Side-chain variants of a nanobody against an HTH arsR-type domain-containing protein

An arginine projected from a helix at the binding site of the target, an HTH arsR-type domain-containing protein, with small alanine side chains and a histidine nearby. All structures and outcomes described here were computed, and no affinity was measured.

Target sequence: MSALHPDLAQMSVDKVLAALGHPIRLAVVRTLAAHGETYCGAIDTGASPSTMTTHWRILRESGVTSQRLDGRRHYMSLRRDDLDALCPGLLDAVLAAPTGDLSR

Starting nanobody sequence: EVQLVESGGGVVQPGGSLRLSCAASGFIFSNSYMSWVRQAPGKGPEWVSSIELAVGLKLYADSVKGRFTISRDNSKNTLYLQMNSLRPEDTALYYCARDKYVQGPGYYDVSSQGTLVTVSS

Co-folded model of the target and the binder:
């Protein structure tokens, strides 16, 4: 099913930051950075299908990801060029950040 | 010096199981996105599975999902691949790799030399 994606002019840095502010969504972003376009069903987070549907929607509606339907499969990819245009360097900094566990 | 050293390969009958290990040294393993890749004779590299650094999100190629399980033990700096229900088409050189995903998709900056898995009757 086609998903609602904001145009670049409709994206905002606060909504992007809010979308990235969850451990599961950050892990998905890292996975998309590492693997490229990924079938949603191939991702095993251990969370319920309904929880993951919410995470997919939050990422999509913020403009962090785009979705493409091919048959029954939804494929996600990072909107890297749009994120870089919105806030240069933001995505790279997020991807480079350590997990935070180093301080313990 | 950054090193990845794998072990656990061998010859097994169809339907059998093997467990591969990949010992890491010289970097902070717990902050690393890790993958298993295989290369069958005469073919190019095929990504098999990945495990994410923070929450342990796992990703599998369609060809192995349900049969292979990736895991990591950060206390031992070791990555694992449990391979069940092995098929002849799983015959390949298997190696582990660190993904430097900040540099783009599929950019492996260090990999092990590989361990041969042969599935034959």
């Amino acid at each position: 099913m086609s998903a609602l994606h904001p145009d670049l002019a409709q994206m905002s840095v606060d909504k992007v930051l809010a979308a990235l502010g969850h451990p599961i969504r950050l892990a998905v972003v890292r996975t998309l950075a590492a693997h490229g376009e990924t079938y949603c069903g191939a991702i095993d987070t251990g969370a319920s299908p309904s929880t993951m549907t919410t995470h997919w929607r939050i990422l999509r509606e913020s403009g962090v990801t785009s979705q493409r339907l091919d048959g029954r499969r939804h494929y996600m990819s990072l909107r890297r060029d749009d994120l870089d245009a919105l806030c240069p360097g933001l995505l790279d900094a997020v991807l480079a950040a350590p997990t935070g566990d180093l301080s313990r | 010096e950054v090193q990845l050293v794998e072990s656990g390969g061998g010859v097994v009958q169809p339907g059998g199981s093997l467990r591969l290990s990949c010992a890491a040294s010289g970097f902070i393993f717990s902050n690393s996105y890790m993958s298993w890749v295989r290369q069958a004779p005469g073919k190019g590299p095929e990504w098999v599975s990945s495990i994410e650094l923070a929450v342990g999100l796992k990703l599998y190629a369609d060809s192995v999902k349900g049969r292979f399980t990736i895991s990591r033990d950060n206390s031992k700096n070791t990555l694992y691949l449990q391979m069940n229900s092995l098929r002849p088409e799983d015959t390949a050189l298997y190696y582990c790799a660190r993904d430097k995903y900040v540099q783009g998709p599929g950019y492996y900056d260090v990999s092990s030399q590989g361990t041969l898995v042969t599935v034959s009757s």

Numbering is sequential along each chain, not by antibody convention. Initially, binder Y33, E52, L57 and Y101 lay along the target helix bearing R30 and H35, while binder L59 also reached the adjoining T38, A42 and I43. Each variant was built from and compared with the best design so far, called the working design.

According to the model, Y101E likely diminished binding greatly. The tyrosine had rested against target R30, A33, A34 and L95 and hydrogen-bonded to the L95 backbone, whereas the variant could not be placed reliably. Despite the nearby arginine, this largely nonpolar patch probably disfavored a carboxylate.

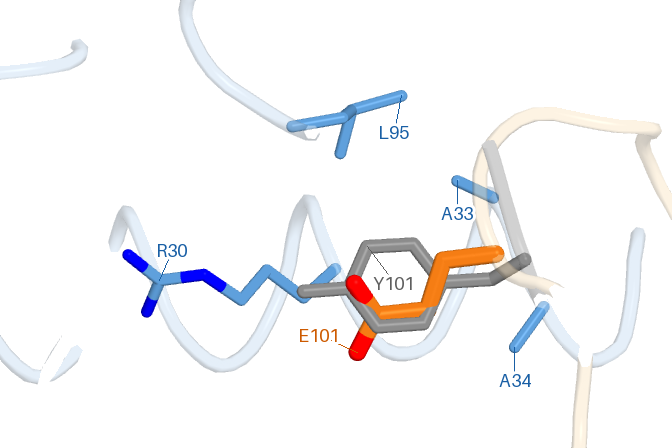
Y101E is shown with the old side chain in gray, the new one in orange, and target R30, A33, A34 and L95 in blue. Throughout, dashed lines are the polar contacts of just the one model drawn; the text follows the consensus of the predictions, so the two can differ.

Once N31Y+Y101A+P105F was introduced, the nanobody became a much weaker predicted binder. Y31 lost the asparagine's hydrogen bonds to target T99, A101 only grazed the patch that tyrosine had covered, and F105 exchanged target G36 for A34. Lost packing and hydrogen bonding may both have mattered, but no change was isolated.

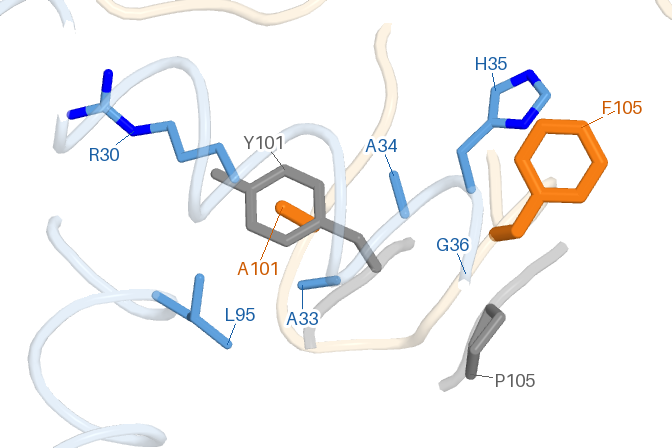
Y101A and P105F are shown with target R30, A33, A34, H35, G36 and L95.

With Y101R, predicted binding went down sharply. No dependable binding arrangement emerged to replace the tyrosine's contacts. Arginine would have brought a positive charge beside target R30, although the similar result with glutamate suggested that either charge was unwelcome.

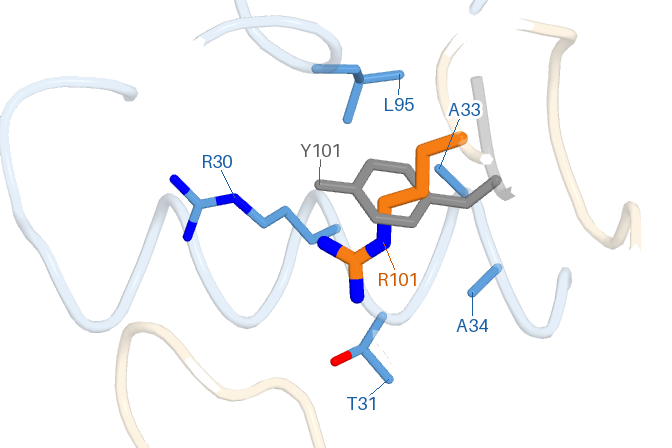
Y101R is overlaid on the earlier design's pose, with target R30, A33, A34 and L95.

Following L59W, modelled binding was greatly reduced. Leucine had fitted among target H35, T38, A42 and I43, and the variant's position was uncertain. The indole ring was plausibly too large for that space.

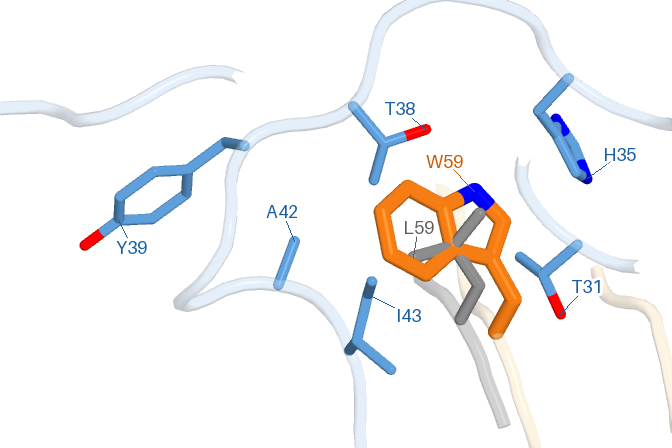
L59W is shown with target H35, T38, A42 and I43.

P105H left predicted affinity far below that of the working design. Proline had lain against target H35 and G36 at the helix end, and the histidine variant had no reliable placement. Proline's compact ring may have both fitted this surface and restrained the binder loop.

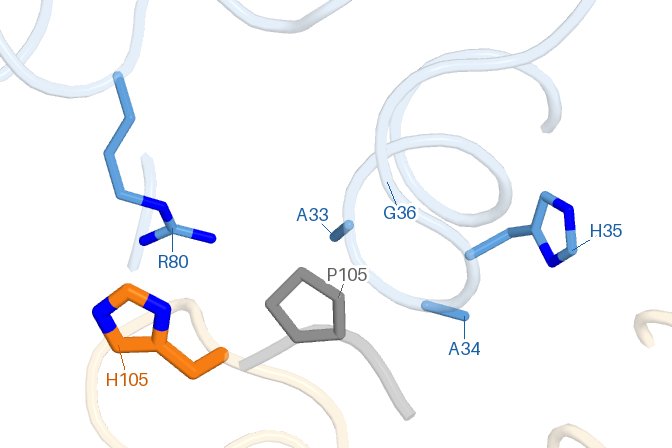
P105H is overlaid on the earlier design's pose, with target A33, A34, H35, G36 and R80.

Against the working design, Y101I was predicted to bind better, and it was carried forward. Isoleucine kept the packing with target R30, A34 and L95 without the tyrosine's hydrogen bond. Elsewhere, binder Y33 gained a hydrogen bond to target H35, while binder N31 lost its bonds to target T99. Alongside the charged and alanine variants, this suggested that position 101 chiefly needed nonpolar bulk.

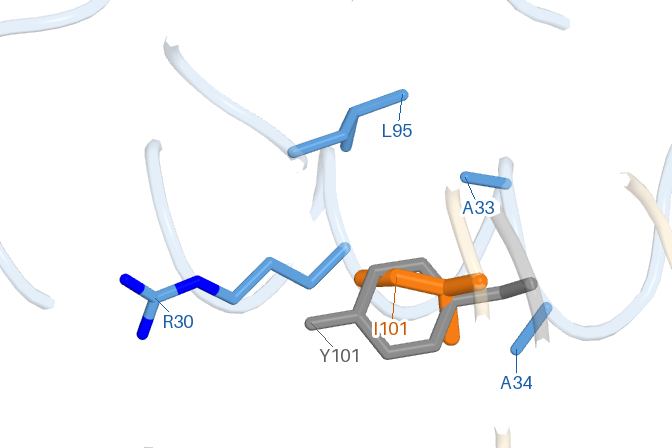
Y101I is shown with target R30, A33, A34 and L95.

The model indicated that L57I likely diminished binding. Both isomers touched target A27, V28, T31, I43 and T45, so the local contacts did not explain the result. Binder Y33 and S50 did lose hydrogen bonds to target H35, perhaps because branching nearer the backbone shifted the fit.

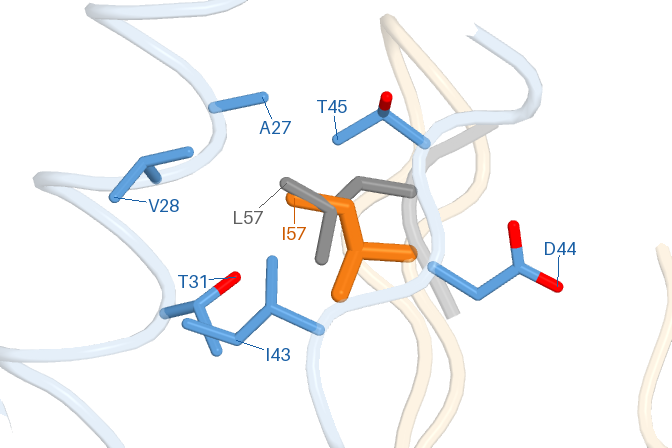
L57I is shown with target A27, V28, T31, I43 and T45.

With V102L in place, the nanobody was expected to bind more weakly. Leucine retained target D92 and L95 and also reached A96, but binder Y33 lost contact with target R30 and H35. The longer side chain may have gained local packing at the expense of the fit along the helix.

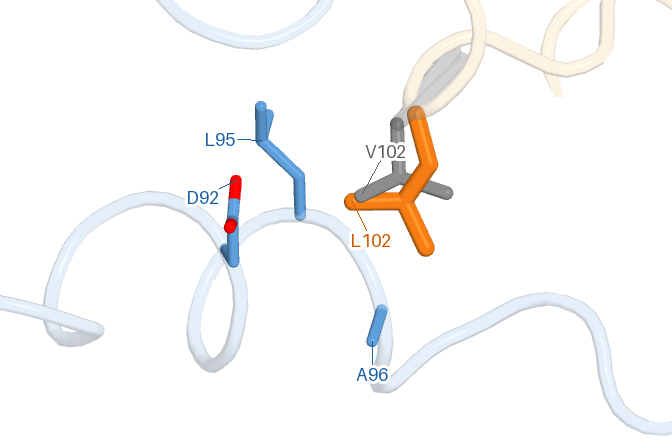
V102L is shown with target D92, L95 and A96.

Computed binding fell steeply with L57R+R98W+D109N. L57 had occupied the patch around target V28 and I43, while binder R98 had hydrogen-bonded to the backbone of target T99, which D109 only brushed. The variant's placement was unresolved. Burying a charge at position 57 was a plausible cause, though inseparable from the other changes.

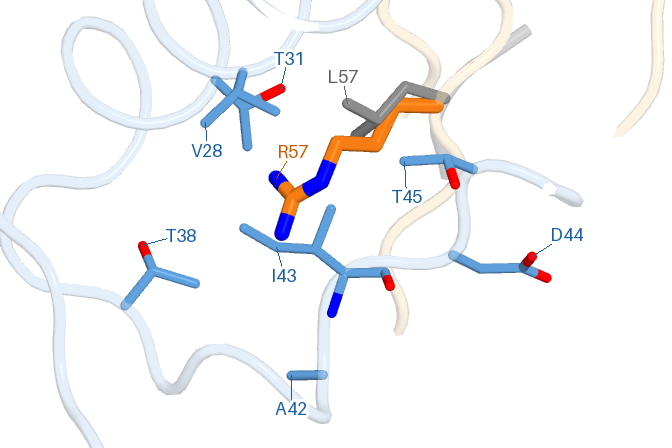
L57R is overlaid on the earlier design's pose, with target V28, T31, I43 and T45.

After E52W+K58R+K100Y, predicted binding was much reduced. E52 had formed a salt bridge with target R30, K58 had paired backbone to backbone with target D44, and K100 had scarcely met target T99. No convincing complex emerged. Tryptophan could not supply the salt bridge, but its share of the loss was unknown.

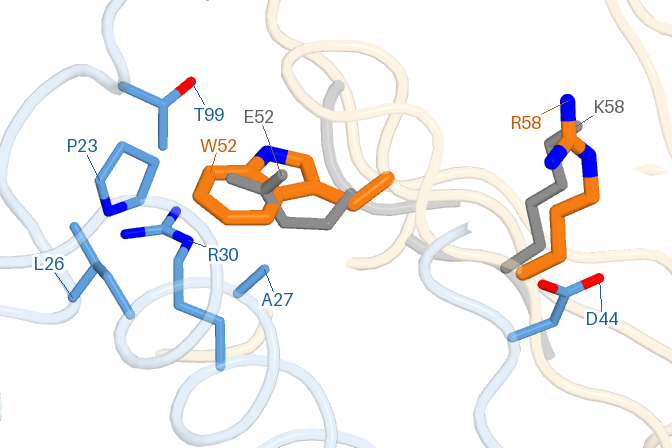
E52W and K58R are shown with target P23, A27, R30 and D44.

For E52I+A54M+G106R, modelled affinity was greatly diminished. The variant lacked the carboxylate facing target R30 and could not be positioned with confidence. It also enlarged A54, which had just touched that arginine, and replaced G106, whose backbone had bonded to that of target A34. Charge loss, crowding or altered loop geometry could each have contributed.

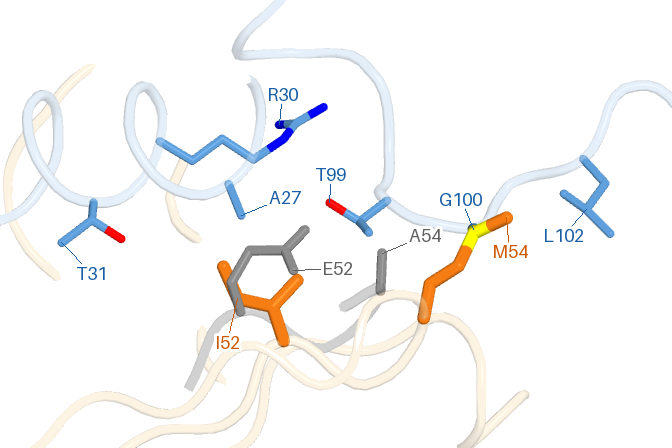
E52I and A54M are shown with target A27, R30, T31 and T99.

E52Q ranked far worse than the working design in predicted binding. Glutamine hydrogen-bonded to target T31 and the A27 backbone, but the salt bridge to R30 disappeared, as did the bonds from binder Y33 and S50 to target H35. Because glutamine is nearly the size of glutamate, the result pointed to a need for the negative charge.

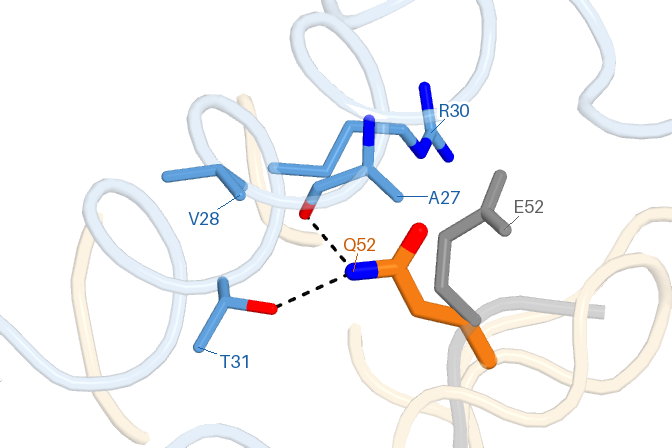
E52Q is shown with target A27, V28, R30 and T31.

By the model's account, P105H, now made alongside I101, likely diminished binding greatly. Histidine left target H35 and only skimmed A33 and R80. Although the binder G104 backbone gained a bond to target R80, binder V102 lost its packing and G106 its bond to target A34. Removing proline apparently unseated the surrounding loop.

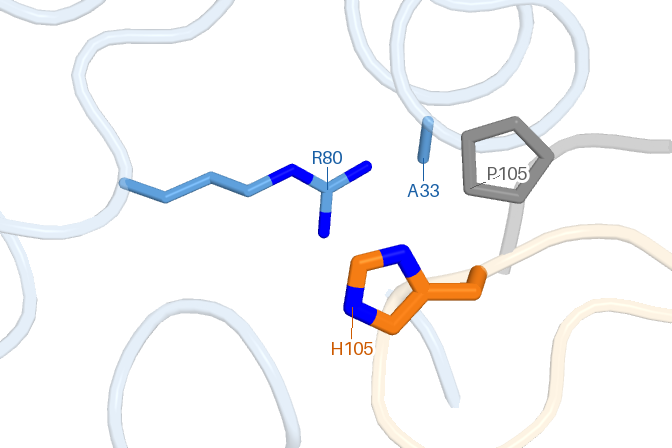
P105H is shown with target A33 and R80, the old binder being overlaid on the new pose.

Once L53H was introduced, the nanobody became a tighter predicted binder, and the change was kept. Leucine had made no consistent contact in the working design, whereas histidine packed against target T99. Binder N31 and A54 regained contacts with that loop residue, and binder Y33 gained a hydrogen bond to target T31. A flat, polar ring may have suited the threonine better than leucine did.

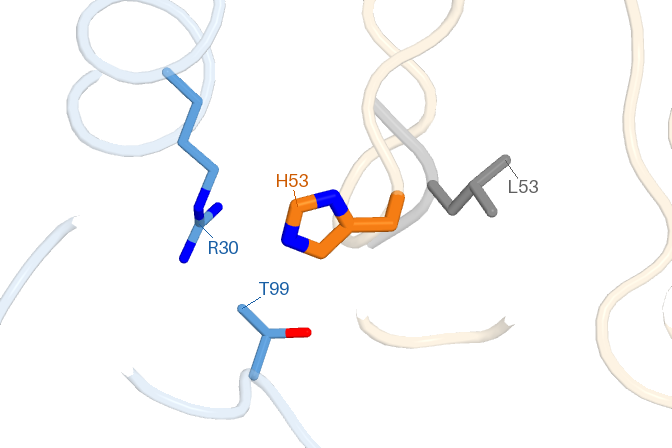
L53H is shown with target R30 and T99.

Predicted binding went down with P105Y. Tyrosine retained target H35 and G36 and added A33 and A34, so the contacts alone did not explain the decline. As with histidine, the cost may have been the loss of proline's backbone restraint.

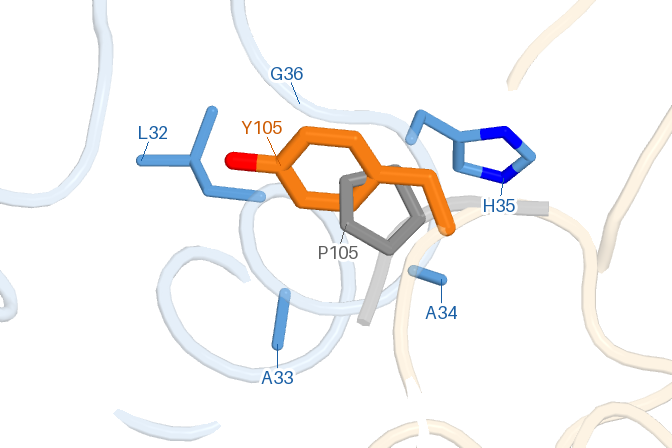
P105Y is shown with target A33, A34, H35 and G36.

Following Y33A+A54V+L57D, computed binding was severely reduced. The changes removed the ring spanning target R30, T31, A34 and H35, added bulk beside target T99, and introduced a charge where leucine had met target V28 and I43. No trustworthy arrangement resulted, and the individual effects could not be separated.

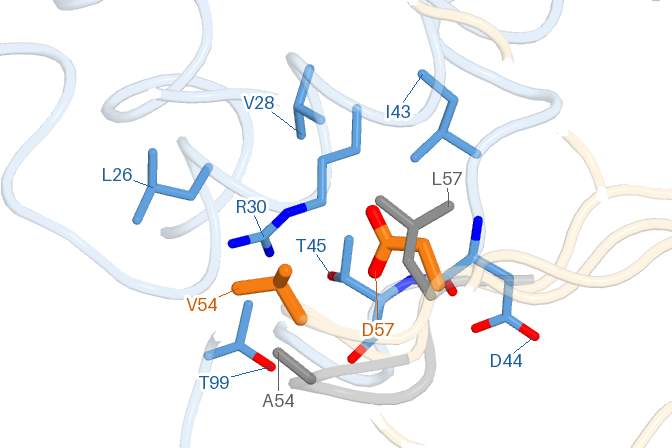
L57D and A54V are overlaid on the earlier design's pose, with target V28, R30, I43, T45 and T99.

With I28T+V55T+K100D, predicted affinity improved over the working design, and all three changes were retained. T55 kept valine's contact with target P23 and added A27. Binder I28 had only grazed target R104, and neither T28 nor either residue at binder position 100 touched the target consistently. Extra packing or a more polar surface may have helped, but no single change could be credited.

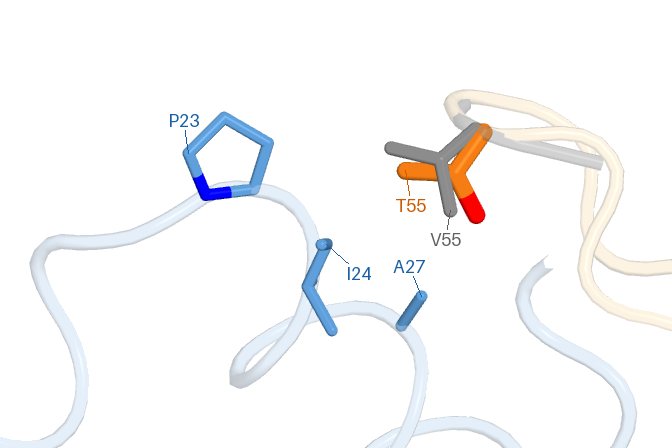
V55T is shown with target P23, I24 and A27.

The best design overall carried I28T+L53H+V55T+K100D+Y101I. Its interface was confidently modelled, and its predicted binding ranked far above that of the start.

Final nanobody sequence: EVQLVESGGGVVQPGGSLRLSCAASGFTFSNSYMSWVRQAPGKGPEWVSSIEHATGLKLYADSVKGRFTISRDNSKNTLYLQMNSLRPEDTALYYCARDDIVQGPGYYDVSSQGTLVTVSS

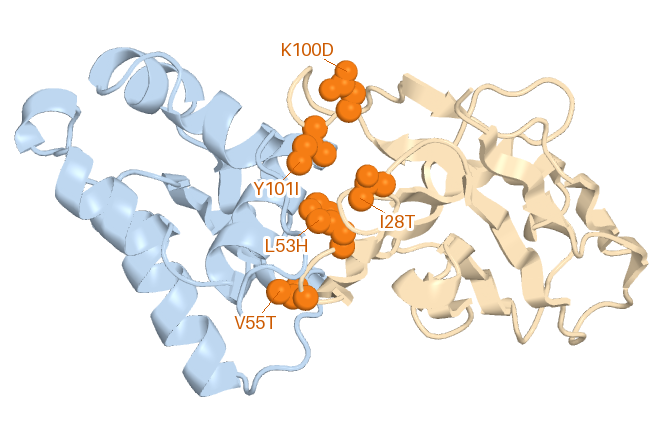
The whole final complex is shown with the target in pale blue, the binder in pale orange, and side chains differing from the start as orange spheres.

The predictions favored a binder that met target R30 with a carboxylate at position 52 and surrounded it with well-fitted nonpolar side chains: leucines at 57 and 59 near target I43, and isoleucine at 101 and valine at 102 against target L95. They also favored proline at 105 by the helix end and histidine at 53 against target T99. Hydrogen bonds from binder Y33 and S50 to target H35, and from the G106 backbone to target A34, accompanied the best designs, although their contributions were not isolated. The predictions argued against neutralizing position 52, charging 101 and possibly 57, enlarging 59 or 102, and replacing P105, even where the substitute touched more of the target.